Researcher: The target is the ADP-ribose pyrophosphatase YjhB, a NUDIX enzyme from Bacillales: MAASEYYDSLRAKVGAELIYMPCTAAVIRNENNEILFLQAENGEWDLPTGAMEPGETPSQALIRKVWEETGLHVQPIQLQGVFTGKDFRHTYENGDQVEYVMLCFECVVRGGRLDAGSIAAGTAAYYSSCSIPQLVLPYPDSLFADFDHAASFF

The starting design is a 90-residue minibinder: DFELKELVAALMATDDPEEKLEILEQMYEVAEEAMEESENSRDLKHIKDLIEELIELLRDYIASGGDDDDEEWEDIQWLMQTLQEQVMNQ

In silico complex, binder last:
């Protein structure tokens, strides 16, 4: 049963009305503490993200979506924030409305290789926290601050 | 799928890296056969990719003499747990 069937079925029942969509986003850092972003078709950048499917925990959804989009196997280690509300609302060209409930996690890479062929639109890049590119969603700057694992991990 | 569940239990029960590698190689063949049947191929692709990564990491670990670099073994252990969770959710 394909995961996208749930959201397609819901949309078919409600039309263009606003739906809330629980999603996960991953902050993945390399050895230089630079953060991985994926380029959207409009040239803006986004964290690796994806909608949770029925039956998934946030960790399961994040692990799956990061692998699907990047080829990386990551472990979420801390929930850094939940971002939602008007700033995380989107209206598609056909009028469909969604408001994300974005659960954002700090992650560590446990395996895999970043694979440009796994990325539908083609580009991934690491950016330092001091030079974050223009993003699709308005995450607060504090999300990208250097992460000190010793003090914030339980 | 039923065979994968038995194999992942065996994988988690042994502490011997050589035995783990043999089991993972069996799991790979079973996963590939299941994908040819055109079942839920996205979940199977993820499982197969986890198996491939684990095989590569274990071969490197064994070739290095098995000295415990805590980070390398932690990666292997976490990936095996992830594989177990993915297989059991089949």

Where do they meet?

Modeller: Binder helices 3 and 4 cover a target helix carrying I63, W67 and E68, strands carrying H73, V74, Q75 and R110, and a loop with G112 and R113. All structures and binding effects here come from prediction, not experiment.

Researcher: The first mutant has R42→K and W78→V. Binder R42 forms a salt bridge with target E68, while W78 rests against target I63, V74, Q75 and R110. What happens?

Modeller: The pair is predicted to diminish binding greatly, so the start remains the running best. No reliable placement emerges. Valine may be too small for that patch, though the lysine could contribute.

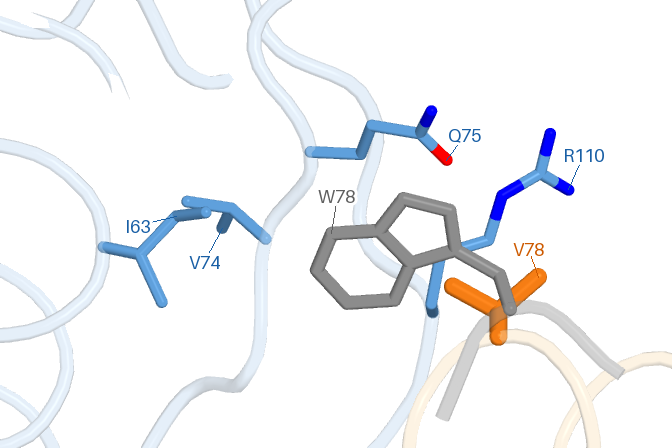
Binder W78→V beside target I63, V74, Q75 and R110, with the old side chain gray, the new one orange and target residues blue. In every panel, a dashed line is a polar contact in that particular model; a bond that most other predictions lack is treated as absent in the text.

Researcher: What about W78→E at that same patch, with L50→I, where the leucine lies against target H73?

Modeller: These are predicted to destabilize the complex severely and are dropped. The binder's position becomes uncertain, plausibly because burying a carboxylate against nonpolar side chains is costly.

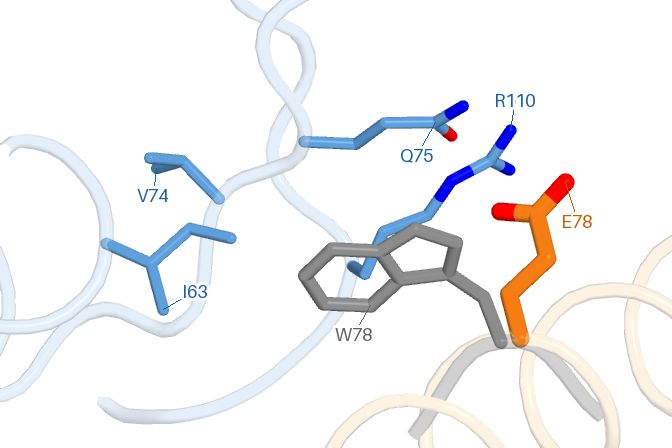
Binder W78→E, overlaid on the earlier pose, with target I63, V74, Q75 and R110.

Researcher: And W78→F there, together with W73→R, at a helix 4 position without steady target contact?

Modeller: This mutant is predicted to boost binding and becomes the running best. F78 keeps the tryptophan's partners, while R73 makes no lasting contact. Binder R42 now packs against target E68 without the salt bridge. The smaller ring may fit better, but either substitution could be responsible.

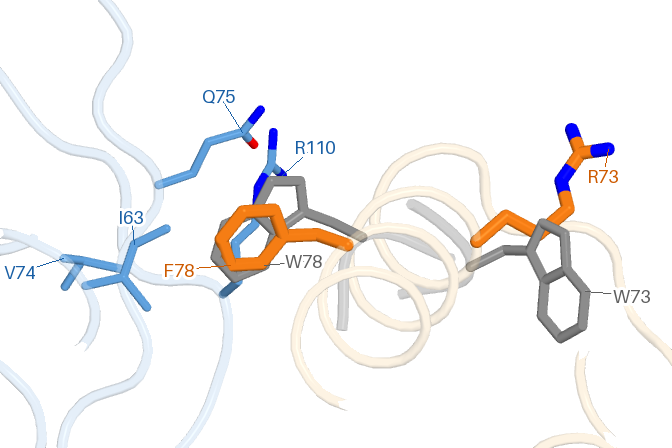
Binder W78→F and W73→R, with target I63, V74, Q75 and R110.

Researcher: Next are L50→M and E74→D. Binder L50 touches target H73, and E74 pairs with target R110.

Modeller: Predicted binding is about the same, so neither is kept. M50 still meets H73, the shorter D74 hardly reaches R110, and binder H46 gains contact with target I63. That salt bridge may be dispensable.

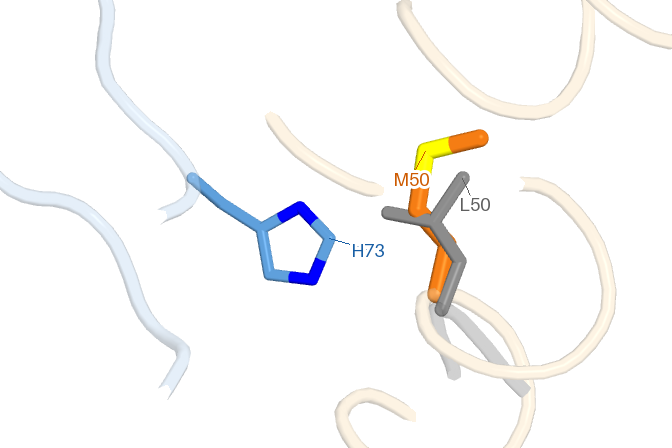
Binder L50→M beside target H73.

Researcher: How about R42→E with L50→F? The arginine leans on target E68 and hydrogen-bonds to its backbone, and the leucine contacts target H73.

Modeller: Together they are predicted to diminish binding sharply, and both are discarded. No dependable arrangement appears. Glutamate might repel E68, or phenylalanine might crowd H73.

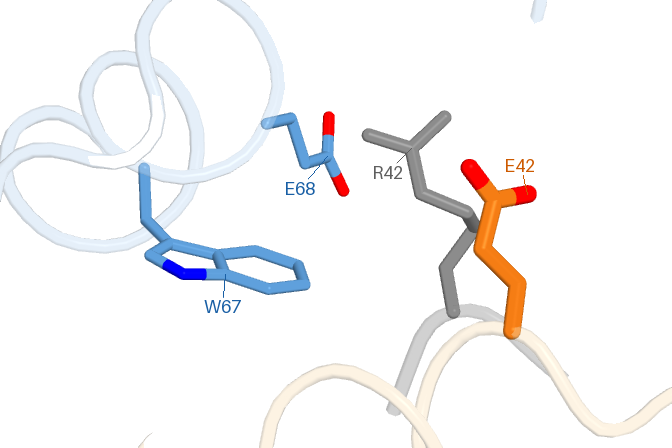
Binder R42→E, overlaid on the earlier pose, near target W67 and E68.

Researcher: On helix 4, what do D75→W and E85→H do? D75 packs and forms a salt bridge with target R110, while E85 grazes target Q60.

Modeller: They are predicted to destabilize the complex greatly, so the running best stands. The binder has no clear docking position. Replacing the acid beside R110 with a bulky ring is my main suspect.

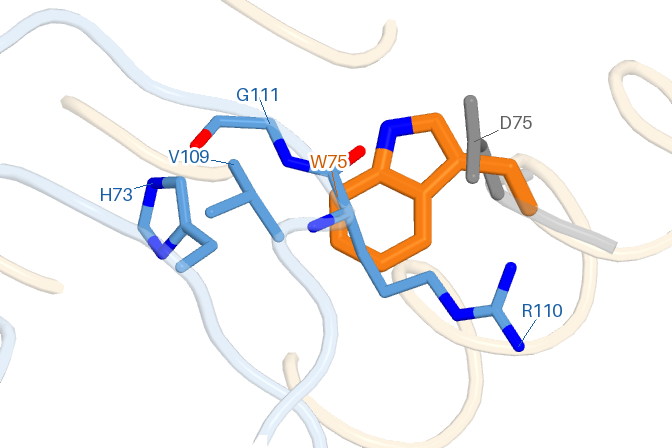
Binder D75→W, overlaid on the earlier pose, with target H73, V109, R110 and G111.

Researcher: Take E22→R, H46→V and D49→S. Binder E22 has no steady partner, H46 and D49 lie against target W67, and D49 hydrogen-bonds to target W67 and H73.

Modeller: This combination is predicted to diminish binding and is not kept. V46 still touches W67, S49 retains the hydrogen bonds, and R22 stays out of contact, so the contacts don't explain the loss.

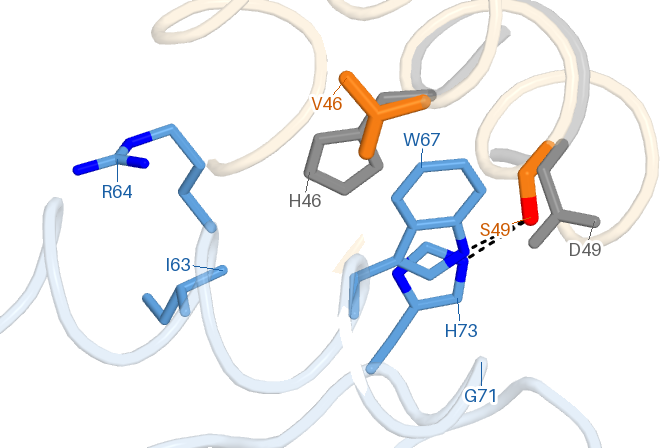
Binder D49→S and H46→V, with target I63, R64, W67 and H73.

Researcher: What of D49→F, L50→S and D75→Q? The old residues engage target W67 and H73, H73 alone, and R110, respectively.

Modeller: The set is predicted to destabilize the complex severely, and it is left behind. No trustworthy pose results. Phenylalanine cannot make aspartate's hydrogen bonds, serine offers less packing, and glutamine lacks the charge, so any could matter.

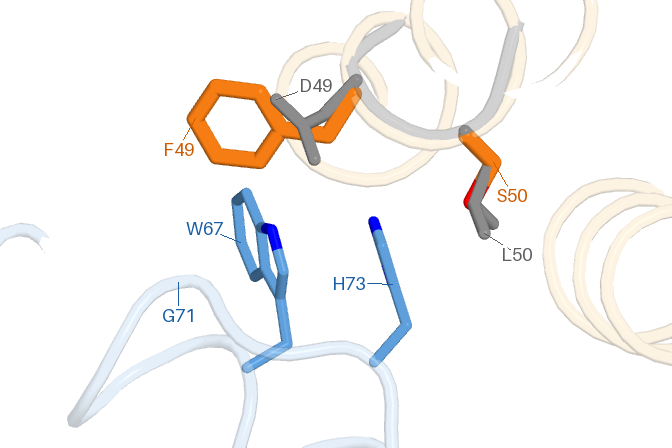
Binder D49→F and L50→S, overlaid on the earlier pose, with target W67, G71 and H73.

Researcher: Now D49→Y, E53→D and F78→Y. Binder D49 bonds to target W67 and H73, E53 meets target G111 and the G112 backbone, and F78 occupies the patch around target I63.

Modeller: These are predicted to diminish binding greatly, leaving the running best in place. The binding geometry is unresolved. Tyrosine may be too large at 49, or its hydroxyl unwelcome at 78.

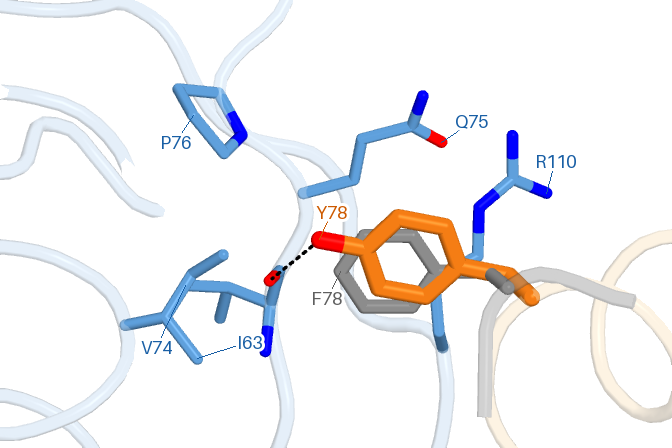
Binder F78→Y among target I63, V74, Q75, P76 and R110.

Researcher: Another mutant combines D15→T, D43→Q and D49→S. Binder D15, in a loop, and D43, in helix 3, lack steady contacts, while D49 bonds to target W67 and H73.

Modeller: It is predicted to stabilize the complex, and all three substitutions enter the running best. S49 preserves the packing and hydrogen bonds, and T15 and Q43 remain unengaged, so no contact accounts for the gain. It does suggest that the earlier loss with S49 came from E22→R or H46→V.

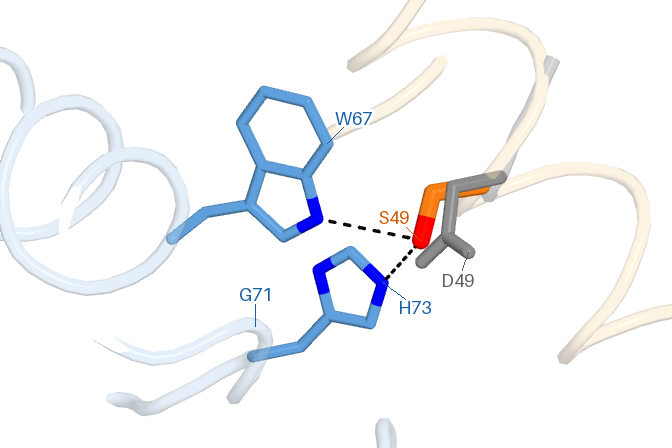
Binder D49→S beside target W67, G71 and H73.

Researcher: Suppose L50→Y, next to target H73, comes with E74→D, at the salt bridge to target R110?

Modeller: That is predicted to diminish binding markedly and is rejected. Y50 touches H73, but binder S49 loses its hydrogen bond to that histidine. D74 only brushes R110, and binder R42 nears the like-charged target R64. Since E74→D was tolerated earlier, crowding by tyrosine seems the likelier cause.

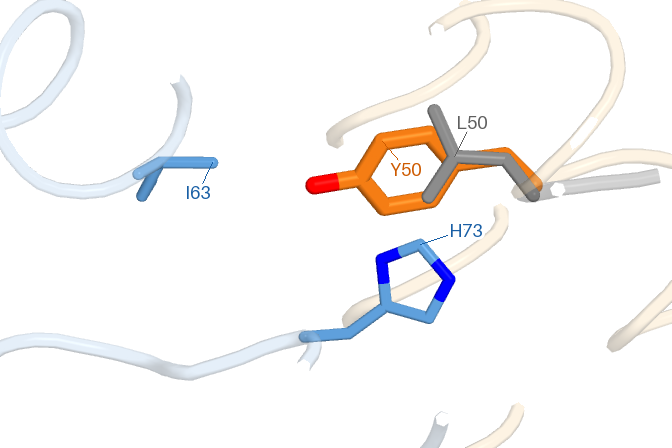
Binder L50→Y with target I63 and H73.

Researcher: And L50→R with F78→S, changing the residues against target H73 and the patch around target I63?

Modeller: The pair is predicted to destabilize the complex greatly, so neither carries forward. The binder cannot be placed reliably, probably because both helices give up nonpolar packing.

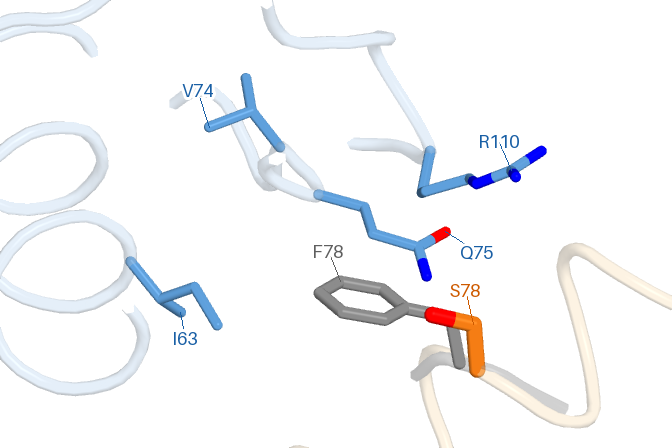
Binder F78→S, overlaid on the earlier pose, with target I63, V74, Q75 and R110.

Researcher: Consider E53→D and T82→V. Binder E53 lies against target H73 and G111 and hydrogen-bonds to the G112 backbone. T82 just grazes target I63.

Modeller: These are predicted to boost binding, giving a new running best. D53 keeps the G111 and G112 contacts but not H73, and V82 now packs against I63. Exchanging a hydroxyl for a methyl plausibly suits that isoleucine, although neither substitution is isolated.

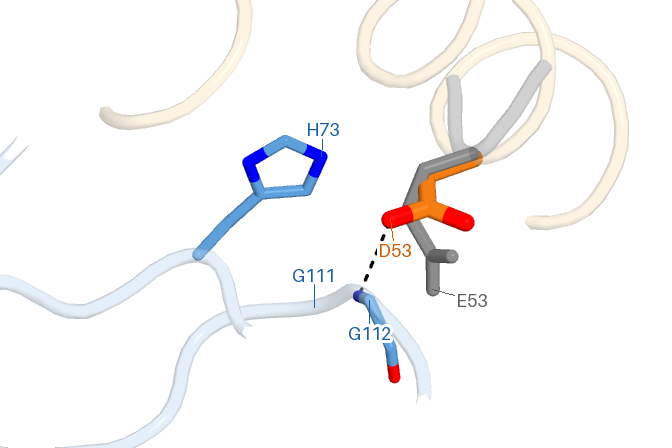
Binder E53→D with target H73, G111 and G112.

Researcher: What about H46→V, L50→M and L57→R along helix 3? H46 rests on target W67, L50 on target H73, and L57 has no regular partner.

Modeller: They are predicted to diminish binding steeply and are not adopted. The binder shifts, with V46 touching target R64 as well as W67, M50 still on H73, and R57 bonding to the target R110 backbone. Binder R42 pairs with target E53 but approaches the positive R64 and K65, and binder E56 loses its salt bridge to target R113. The shift apparently costs more than the new contacts supply.

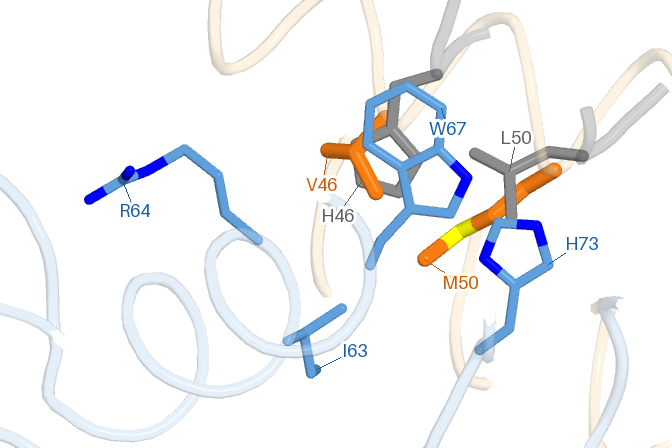
Binder H46→V and L50→M, with target I63, R64, W67 and H73.

Researcher: How do M35→I, E74→D and Q86→Y fare? Of these binder residues, only E74 has a steady partner, target R110.

Modeller: They are predicted to leave binding essentially unchanged, and the running best stays. D74 scarcely reaches R110, and Y86 skims target Q60, I63 and R64. Binder H46 gains packing with I63, and binder E85 a hydrogen bond to Q60. Small gains and losses may cancel.

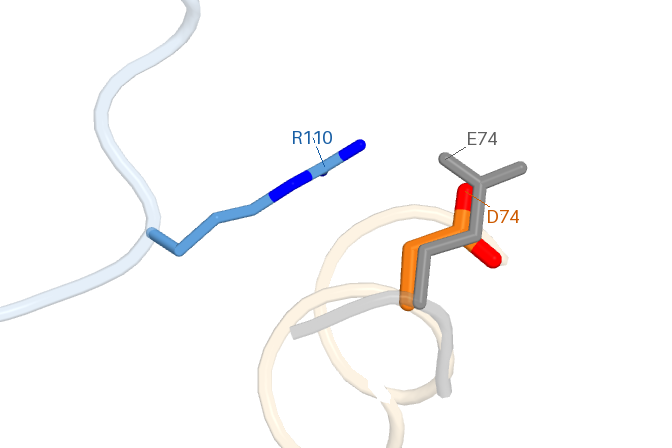
Binder E74→D beside target R110.

Researcher: Then H46→V with E85→L? The histidine sits against target W67, and the glutamate lightly touches target Q60.

Modeller: This mutant is predicted to destabilize the complex substantially and is set aside. V46 contacts target R64 and W67, and L85 packs against Q60 and bonds to it through its backbone. But the binder moves, losing its E74 salt bridge and D75 packing with target R110. The recurring shift points toward H46→V.

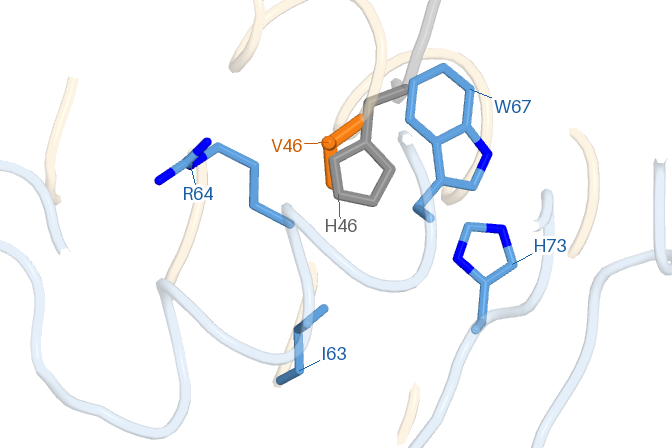
Binder H46→V with target I63, R64, W67 and H73.

Researcher: What follows from E74→D, D75→L and E85→L? The first two acids pair with target R110, and E85 brushes target Q60.

Modeller: The trio is predicted to diminish binding greatly, and none is retained. No convincing pose is found. Shortening one acid and removing its neighbor probably leaves R110 without a good charge partner.

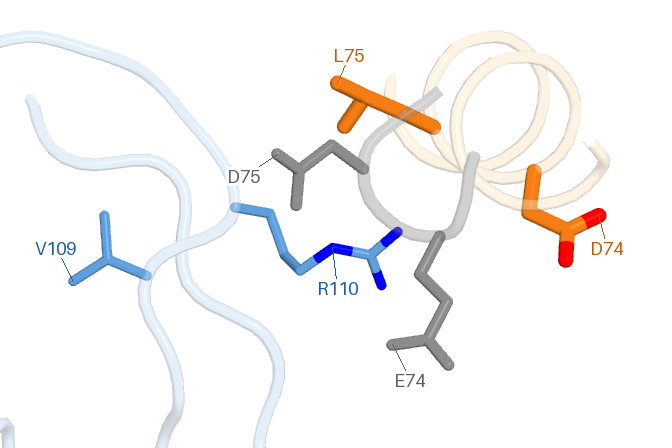
Binder D75→L and E74→D, with target V109 and R110.

Researcher: And M35→I, H46→V and L50→M? M35, in helix 2, has no steady contact, while H46 and L50 meet target W67 and H73, respectively.

Modeller: They are predicted to destabilize the complex strongly, so the running best holds. I35 stays unengaged and M50 keeps H73, but V46 again spans target R64 and W67 in a displaced pose. Binder R42 trades target E68 for E53 and R64, and binder E56 loses target R113. Since the other two substitutions appeared in neutral mutants, H46→V is the likely cause.

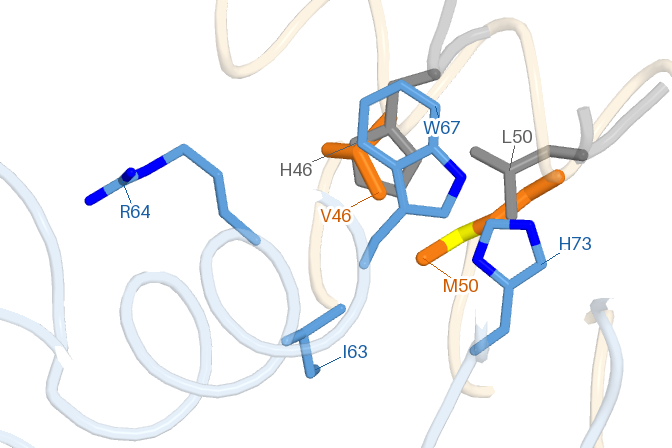
Binder H46→V and L50→M near target I63, R64, W67 and H73.

Researcher: Which design is best overall?

Modeller: The one carrying D15→T, D43→Q, D49→S, E53→D, W73→R, W78→F and T82→V, which together are predicted to boost binding greatly over the start, with a confidently modelled interface. Its sequence is: DFELKELVAALMATTDPEEKLEILEQMYEVAEEAMEESENSRQLKHIKSLIEDLIELLRDYIASGGDDDDEEREDIQFLMQVLQEQVMNQ

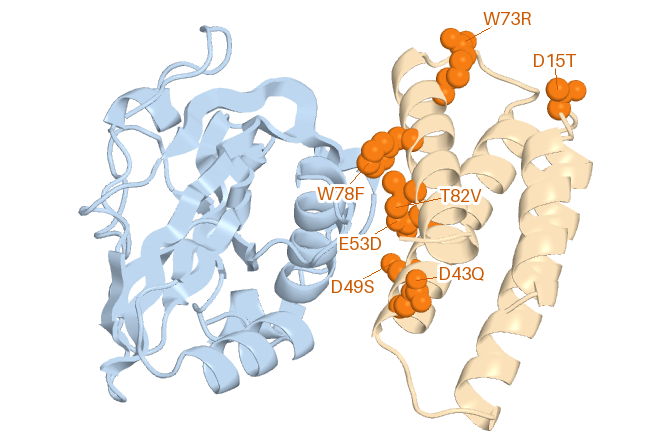
The final complex, with the target pale blue, the binder pale orange and side chains that differ from the start as orange spheres.

Researcher: What does this target want from a binder?

Modeller: On binder helix 4, the predictions favor phenylalanine at 78 against target I63, V74, Q75 and R110, supported by nonpolar L79 and V82. They also favor acids facing target R110, with D75 apparently more important than E74.

On helix 3, they favor K45 and H46 against target W67, a small hydrogen-bonding residue at 49 for target W67 and H73, and leucine or methionine at 50. Acids at 53 and 56 suit the target's G112 backbone and R113, respectively, and arginine at 42 suits target E68.

Because substitutions came in groups, individual blame is an inference. Still, the predictions argue against valine at 46, aromatic rings at 49 or 50, small or polar residues at 78, an acid at 42, and losing the charge at 75.